Scientist: The target is the ribosomal silencing factor RsfS from Acidobacteriota: MLAPEVLEPVRLTVAALLDKKAFQVVCIELSELTSFADSFVLCSAASDRQIGALVDEVQRRLRAGGWRPLHCEGEGSTGWVLLDYGDFIVHVFTEERRSYYALDSLWGDAPRLDLEALGVDPRDTAGRA

The starting antibody Fv, numbered sequentially along each chain, is: VH: DVQLQESGPSLVKPSQTLSLTCSVTGDSITSNSWSWIRKFPGNRLEYMGYVGISGSTFYNPSLKSRISITRDTSKNQYYLDLNSVTTEDTATYYCANGGLEYWGQGTLVTVSA VL: DIVLTQSPATLSVTPGNSVSLSCRASQSIIFALHWYQQKSHESPRLLIKFTNALESGIPSRFSGSGSGTDFTLSINSVETEDFGMYFCQQLLLLPLTFGGGTKLEIK

The two are predicted to dock like this:
Amino acid sequence: MLAPEVLEPVRLTVAALLDKKAFQVVCIELSELTSFADSFVLCSAASDRQIGALVDEVQRRLRAGGWRPLHCEGEGSTGWVLLDYGDFIVHVFTEERRSYYALDSLWGDAPRLDLEALGVDPRDTAGRA
Amino acid sequence: DVQLQESGPSLVKPSQTLSLTCSVTGDSITSNSWSWIRKFPGNRLEYMGYVGISGSTFYNPSLKSRISITRDTSKNQYYLDLNSVTTEDTATYYCANGGLEYWGQGTLVTVSA
Amino acid sequence: DIVLTQSPATLSVTPGNSVSLSCRASQSIIFALHWYQQKSHESPRLLIKFTNALESGIPSRFSGSGSGTDFTLSINSVETEDFGMYFCQQLLLLPLTFGGGTKLEIK
Repeated sequence: MLAPEVLEPVRLTVAALLDKKAFQVVCIELSELTSFADSFVLCSAASDRQIGALVDEVQRRLRAGGWRPLHCEGEGSTGWVLLDYGDFIVHVFTEERRSYYALDSLWGDAPRLDLEALGVDPRDTAGRA
Repeated sequence: DVQLQESGPSLVKPSQTLSLTCSVTGDSITSNSWSWIRKFPGNRLEYMGYVGISGSTFYNPSLKSRISITRDTSKNQYYLDLNSVTTEDTATYYCANGGLEYWGQGTLVTVSA
Repeated sequence: DIVLTQSPATLSVTPGNSVSLSCRASQSIIFALHWYQQKSHESPRLLIKFTNALESGIPSRFSGSGSGTDFTLSINSVETEDFGMYFCQQLLLLPLTFGGGTKLEIK
């Protein structure tokens, strides 16, 4: 389970992503796998333009709470953007690009955070089924 | 303790199908993802693909749809089929779990006329 | 595909000395890198998971460091059983890819 100081910005990130209609939102707990980060937050976007909107909204909400990324990588036009906040890392993909990431496929044994426990409506997370 | 062991022919003729079996002990075949990797002469390793917990697969595009990975839950085994082999497919073949944490001992397959 | 470049190709060392082996990725893999040892006629043996997590049963003289694109495997006080091939392998993007290896040999 994430520490409160990591859980709060992760919750804001997930809320921002869902409000901008990201889908397949998943939080992977990494604290047992690595010392480099406590969580990955993964999501899918329907288009390159939506990636930009998602990234902008995440950064806007987190900046308001006092969080700024240590590193950003990628562009919406590449189908993948990474926001590195140190304790957690946000990945925004087009659905096509996401299928090539081992994070979903081979890291599947890593614990997943329950989005309901983050205060997120499960109907928002299931909308891509 | 998870253990993996490859079995199958050591010699295959060009144009035939290379078929290998990986026997898994110490874990259920349906509880993990399972991979095939090969090592060519000259120490180059190539990831070939996996079969996942759901039965879904990934195949390295370099293998040009020649590859198939399947499993048999009743035997706790998974399989590699590589079609239309050439001498360039001569390699030591390894099975491993999806994260490549546990490897079999490897089996050398030579493709020659 | 992500290309992993290992250097040097061969490293000669006297037992008791310490060494560092380099692996560089063609793009950021964050920390998704494993290190393996392979001796002649054996399968690869996992040493380090996810950059710096020592695998169970691996001696503490092995350690890993790095992030992003530059990674290092360090062996403190090399022992005679440590000679062999060392491979890095990225676990971020499919297909998984391996470095070309560094041969560690006695000098």

Where does it sit?

Colleague: Mainly on the target's Tyr100 to Trp107 stretch and a neighbouring patch containing Leu33, Phe36 and Phe40. All structures and binding outcomes here are computed rather than measured.

Scientist: Heavy-chain Ser33 grazes target Ser105 and Leu106, and light-chain Gln27 grazes Trp80. Is Ser33Leu with Gln27Tyr favourable?

Colleague: No, it is predicted to be very unfavourable, with no reliable placement on the target. Added bulk may be responsible, but neither mutation is isolated.

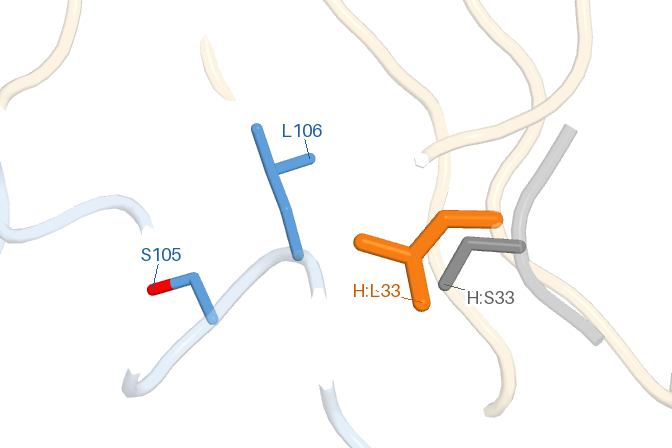
Heavy-chain Ser33Leu near Ser105 and Leu106, with the old side chain gray, the new one orange and target residues blue. In every panel, a dashed line is a polar contact in that particular model; the text counts only contacts that most of the models share.

Scientist: Heavy-chain Gly98 just reaches target Leu106, while light-chain Leu91 lies against Trp107 and hydrogen-bonds to it through the backbone. Is Gly98Tyr with Leu91Met an improvement?

Colleague: No, the prediction is a large step backward, and the arrangement is uncertain. A ring may not fit where glycine sits.

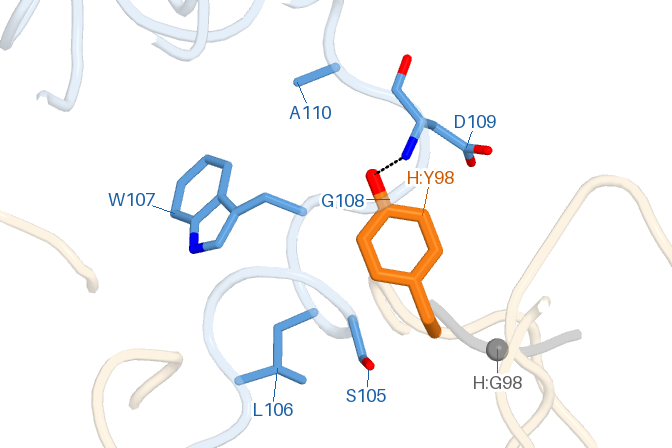
Heavy-chain Gly98Tyr beside target Ser105 to Ala110.

Scientist: Light-chain Phe50 touches target Leu33 and Trp107, and light-chain Leu96 touches Leu106. What is expected from Phe50Met and Leu96Pro with heavy-chain Gly98Ile?

Colleague: Likely impaired binding. The antibody sits differently: Ile98 meets Leu106 and Trp107, Met50 moves to Phe36, and Pro96 has no lasting contact. The new packing apparently fails to replace the old.

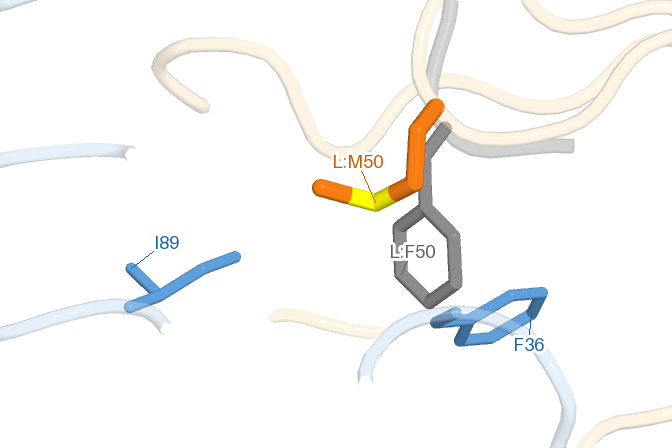
Light-chain Phe50Met near target Phe36 and Ile89, with the old binder laid onto the new pose.

Scientist: Heavy-chain Tyr50 hydrogen-bonds to target Ser105 and rests against it and Leu106. Does binding improve with heavy-chain Tyr50Glu and Gly98Glu plus light-chain Leu91Glu?

Colleague: No, predicted binding declines steeply, and no dependable complex emerges. Burying carboxylates against Leu106 and Trp107 probably costs them their water without offering a countercharge.

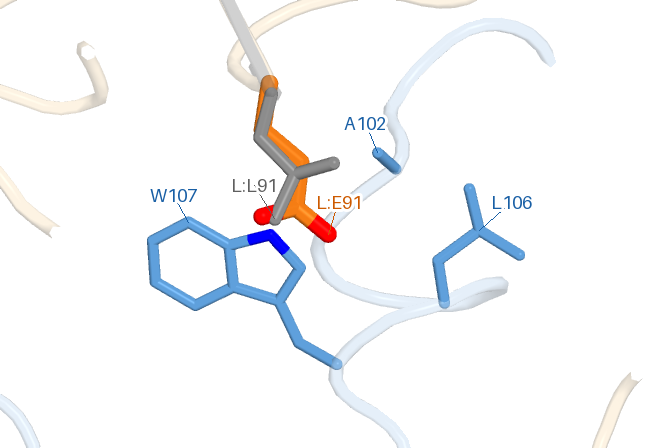
Light-chain Leu91Glu near target Ala102, Leu106 and Trp107, laid onto the baseline pose.

Scientist: Light-chain Thr51 touches target Phe36. Light-chain Leu92 contacts Tyr101 and Leu103 and pairs backbones with Ala102. Do Thr51Tyr and Leu92Phe with heavy-chain Gly98Leu impair binding?

Colleague: Yes, severely in the prediction, which leaves the placement unresolved. Every side chain grows, so crowding is plausible.

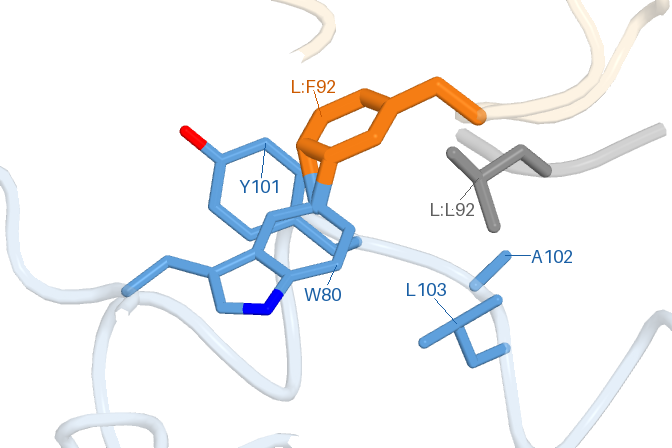
Light-chain Leu92Phe near target Trp80, Tyr101, Ala102 and Leu103.

Scientist: Return to the residues by target Leu106 and Trp107. Is heavy-chain Gly98Ala with light-chain Leu91Met favourable?

Colleague: No, it is predicted to be unfavourable, though less so than the Tyr98 version, suggesting that size matters there. Ala98 meets Leu106, and Met91 touches Leu106 and Trp107 but lacks the backbone hydrogen bond. The antibody shifts, gaining some heavy-chain contacts while light-chain Ile30 leaves target Leu82.

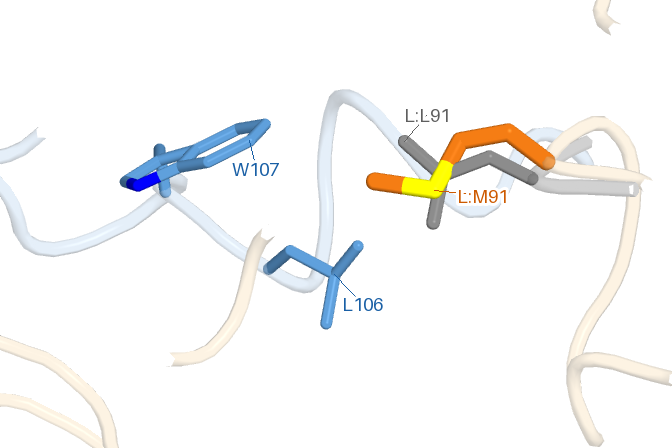
Light-chain Leu91Met by target Leu106 and Trp107, with the old binder laid onto the new pose.

Scientist: Light-chain Phe31 nestles among target Thr34, Phe36, Phe40 and Trp107. Light-chain Asn52 touches Phe36 and hydrogen-bonds to Ser35. Do Phe31Tyr and Asn52Gln, with heavy-chain Tyr50Asp, improve on the baseline?

Colleague: No, they are a major predicted setback, without a trustworthy structure. Aspartate cannot supply the ring packing of Tyr50, and Tyr31 may push a hydroxyl into a greasy patch. Either could contribute.

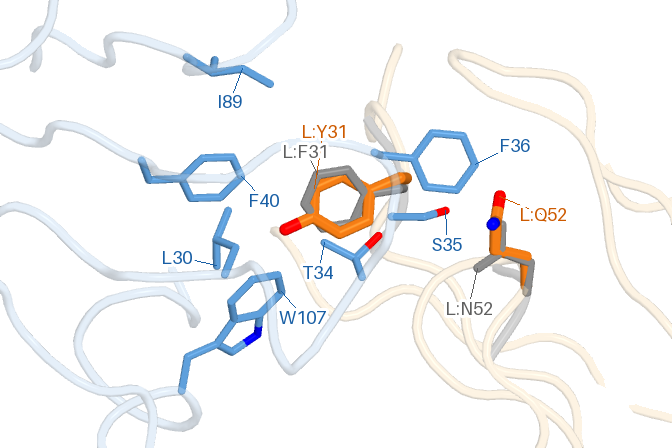
Light-chain Phe31Tyr and Asn52Gln near target Ser35, Phe36, Phe40 and Trp107, laid onto the baseline pose.

Scientist: Light-chain Leu93 contacts target Tyr100 and Tyr101. What is expected from Leu93Val with light-chain Asn52Glu, beside Ser35?

Colleague: Likely improved binding, so both mutations enter the baseline. Glu52 hydrogen-bonds to the side chain and backbone of Ser35, while Val93 keeps only Tyr101. Elsewhere on the light chain, Leu94 gains target Tyr101, Phe31 gains Leu30, and Lys49 forms a salt bridge with Asp109. The polar links or a closer fit could explain the gain.

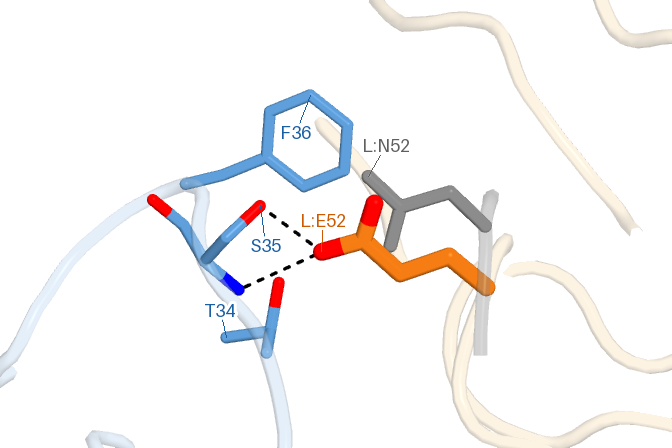
Light-chain Asn52Glu beside target Thr34, Ser35 and Phe36.

Scientist: Light-chain Ala32 touches target Trp107, and Val93 touches Tyr101. Does binding improve with light-chain Ala32Ile and Val93Thr?

Colleague: No, predicted binding declines. Ile32 adds Phe40 and Thr93 keeps Tyr101, but light-chain Phe31 loses Trp107 and Leu94 loses Tyr101. Threonine's hydroxyl may suit that ring less than valine's methyl, though the two mutations are not separated.

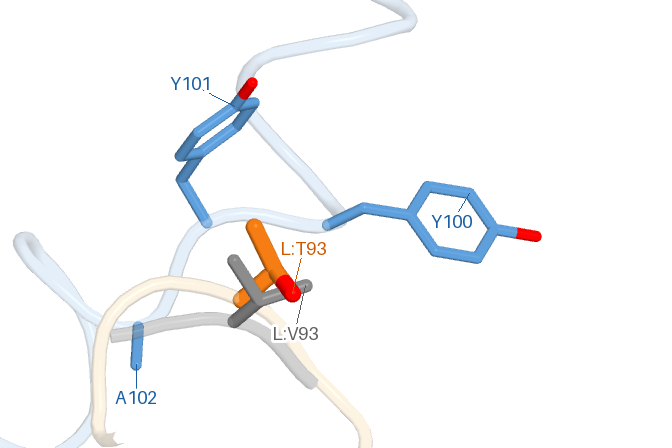
Light-chain Val93Thr beside target Tyr100, Tyr101 and Ala102.

Scientist: Light-chain Leu94 covers target Tyr100, Tyr101 and Ala102, pairing backbones with Tyr100. Leu96 meets Leu106. Do light-chain Leu94Asn and Leu96Phe impair binding?

Colleague: Yes, the modelled loss is large, and the antibody finds no convincing position. Asparagine gives up hydrophobic surface, and phenylalanine may be too broad for its space.

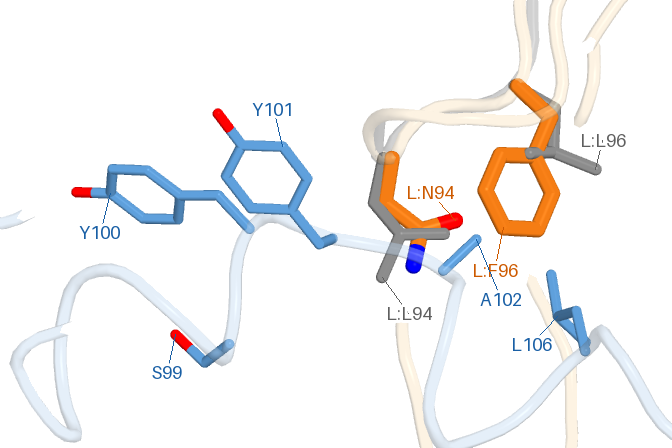
Light-chain Leu94Asn and Leu96Phe near target Tyr100, Tyr101, Ala102 and Leu106, laid onto the baseline pose.

Scientist: Is light-chain Leu94Pro favourable when combined with light-chain Phe50Trp, at the contact with target Leu33 and Trp107?

Colleague: No, it is predicted to be strongly unfavourable, with the binding geometry in doubt. Proline has no backbone NH to donate, which could break the pairing with Tyr100. The larger tryptophan may also interfere.

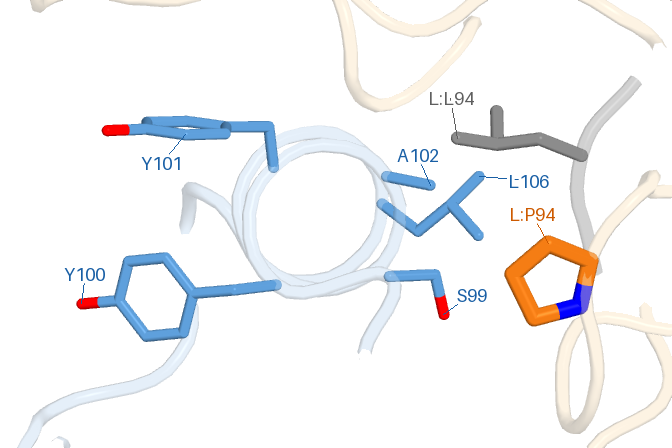
Light-chain Leu94Pro near target Tyr100, Tyr101, Ala102 and Leu106.

Scientist: Heavy-chain Glu101 lies near the similarly negative target Asp109. Light-chain Ala32 touches Trp107, and Glu52 hydrogen-bonds to Ser35. Is heavy-chain Glu101Phe with light-chain Ala32Ile and Glu52Asn an improvement?

Colleague: Yes, a predicted improvement, and it becomes the baseline. Phe101 rests against Asp109, Ile32 spans Phe40 and Trp107, and Asn52 touches Phe36 without bonding to Ser35. Heavy-chain Asn97 now hydrogen-bonds to Asp109, and light-chain Ser28 to Glu73. Light-chain Phe31 trades Leu30 and Trp107 for Ala37, and the Lys49 salt bridge disappears.

Relief of charge repulsion is a plausible cause, though unproven. Ile32 also appears in the variant with Thr93, so its value is uncertain.

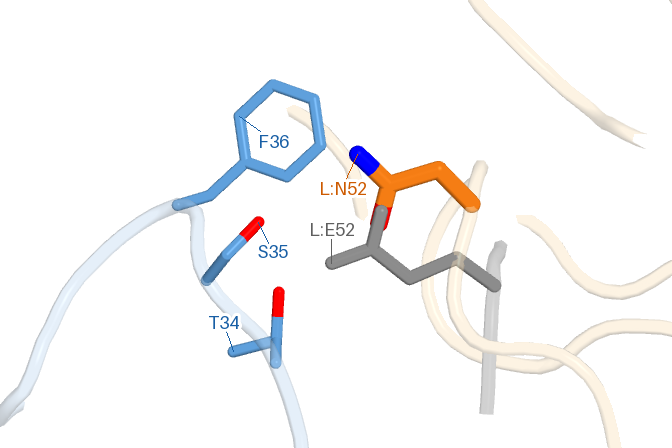
Light-chain Glu52Asn beside target Thr34, Ser35 and Phe36.

Scientist: Heavy-chain Ser33 now hydrogen-bonds to the backbone of target Ser105, heavy-chain Phe101 contacts Asp109, and light-chain Ser28 bonds to Glu73. What is expected from Ser33Ala, Phe101Pro and Ser28Gly?

Colleague: Likely much weaker binding. Ala33 only brushes Ser105 and Leu106, while Pro101 and Gly28 hold no stable contact. Heavy-chain Asn97 loses Asp109, and light-chain Leu91 loses its packing against Trp107. Light-chain Asn52 regains Ser35, but that apparently cannot offset the losses.

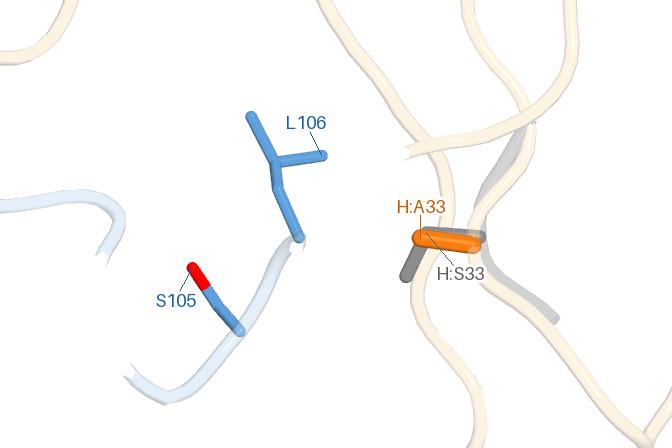
Heavy-chain Ser33Ala near target Ser105 and Leu106.

Scientist: Heavy-chain Gly98 and light-chain Leu96 still border target Leu106, and light-chain Ser28 bonds to Glu73. Does binding improve with Gly98Arg, Leu96Gln and Ser28Leu?

Colleague: No, predicted binding falls sharply, with no credible docking. Leucine cannot make serine's side-chain hydrogen bond, and the other mutations put polar groups beside the hydrophobic Leu106.

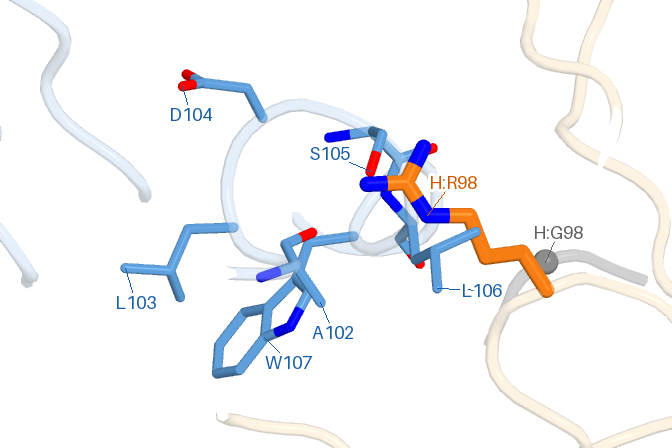
Heavy-chain Gly98Arg near target Ala102 to Trp107, laid onto the baseline pose.

Scientist: Which design is best overall?

Colleague: The one differing from the start by heavy-chain Glu101Phe and light-chain Ala32Ile and Leu93Val. It is predicted to bind far better, with a confidently modelled interface: VH: DVQLQESGPSLVKPSQTLSLTCSVTGDSITSNSWSWIRKFPGNRLEYMGYVGISGSTFYNPSLKSRISITRDTSKNQYYLDLNSVTTEDTATYYCANGGLFYWGQGTLVTVSA VL: DIVLTQSPATLSVTPGNSVSLSCRASQSIIFILHWYQQKSHESPRLLIKFTNALESGIPSRFSGSGSGTDFTLSINSVETEDFGMYFCQQLLVLPLTFGGGTKLEIK

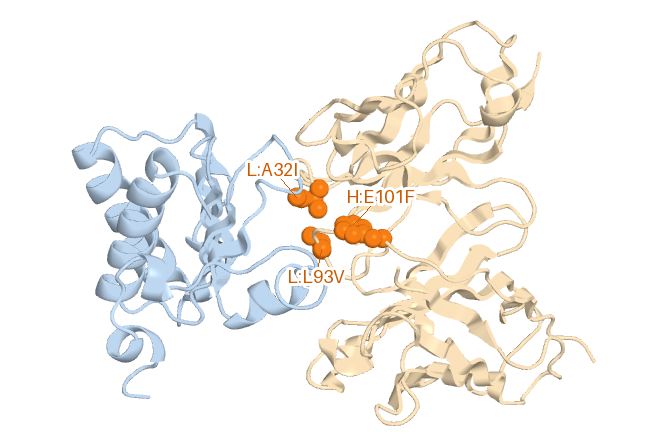
The final complex, with the target pale blue, the binder pale orange and side chains that differ from the start as orange spheres.

Scientist: So what does this target want?

Colleague: The predictions favour a hydrophobic centre, mostly from the light chain. Phe31, Ile32 and Phe50 cover the target patch formed by Leu33, Phe36, Phe40 and Trp107. Leucines at 91 and 96 meet Leu106, with Leu91 also against Trp107. Leu92, Val93 and Leu94 follow target Tyr100 to Leu103, secured by backbone hydrogen bonds.

Around that centre, they favour hydrogen bonds from heavy-chain Ser33 and Tyr50 to target Ser105, heavy-chain Asn97 to Asp109, and light-chain Ser28 to Glu73. An uncharged residue, here phenylalanine, seems to suit heavy-chain 101.

They argue against charge beside Leu106 and Trp107, proline or polar replacements at light-chain 93, 94 and 96, and any side chain replacing heavy-chain Gly98. Because the mutations always come in combination, these preferences remain inferences.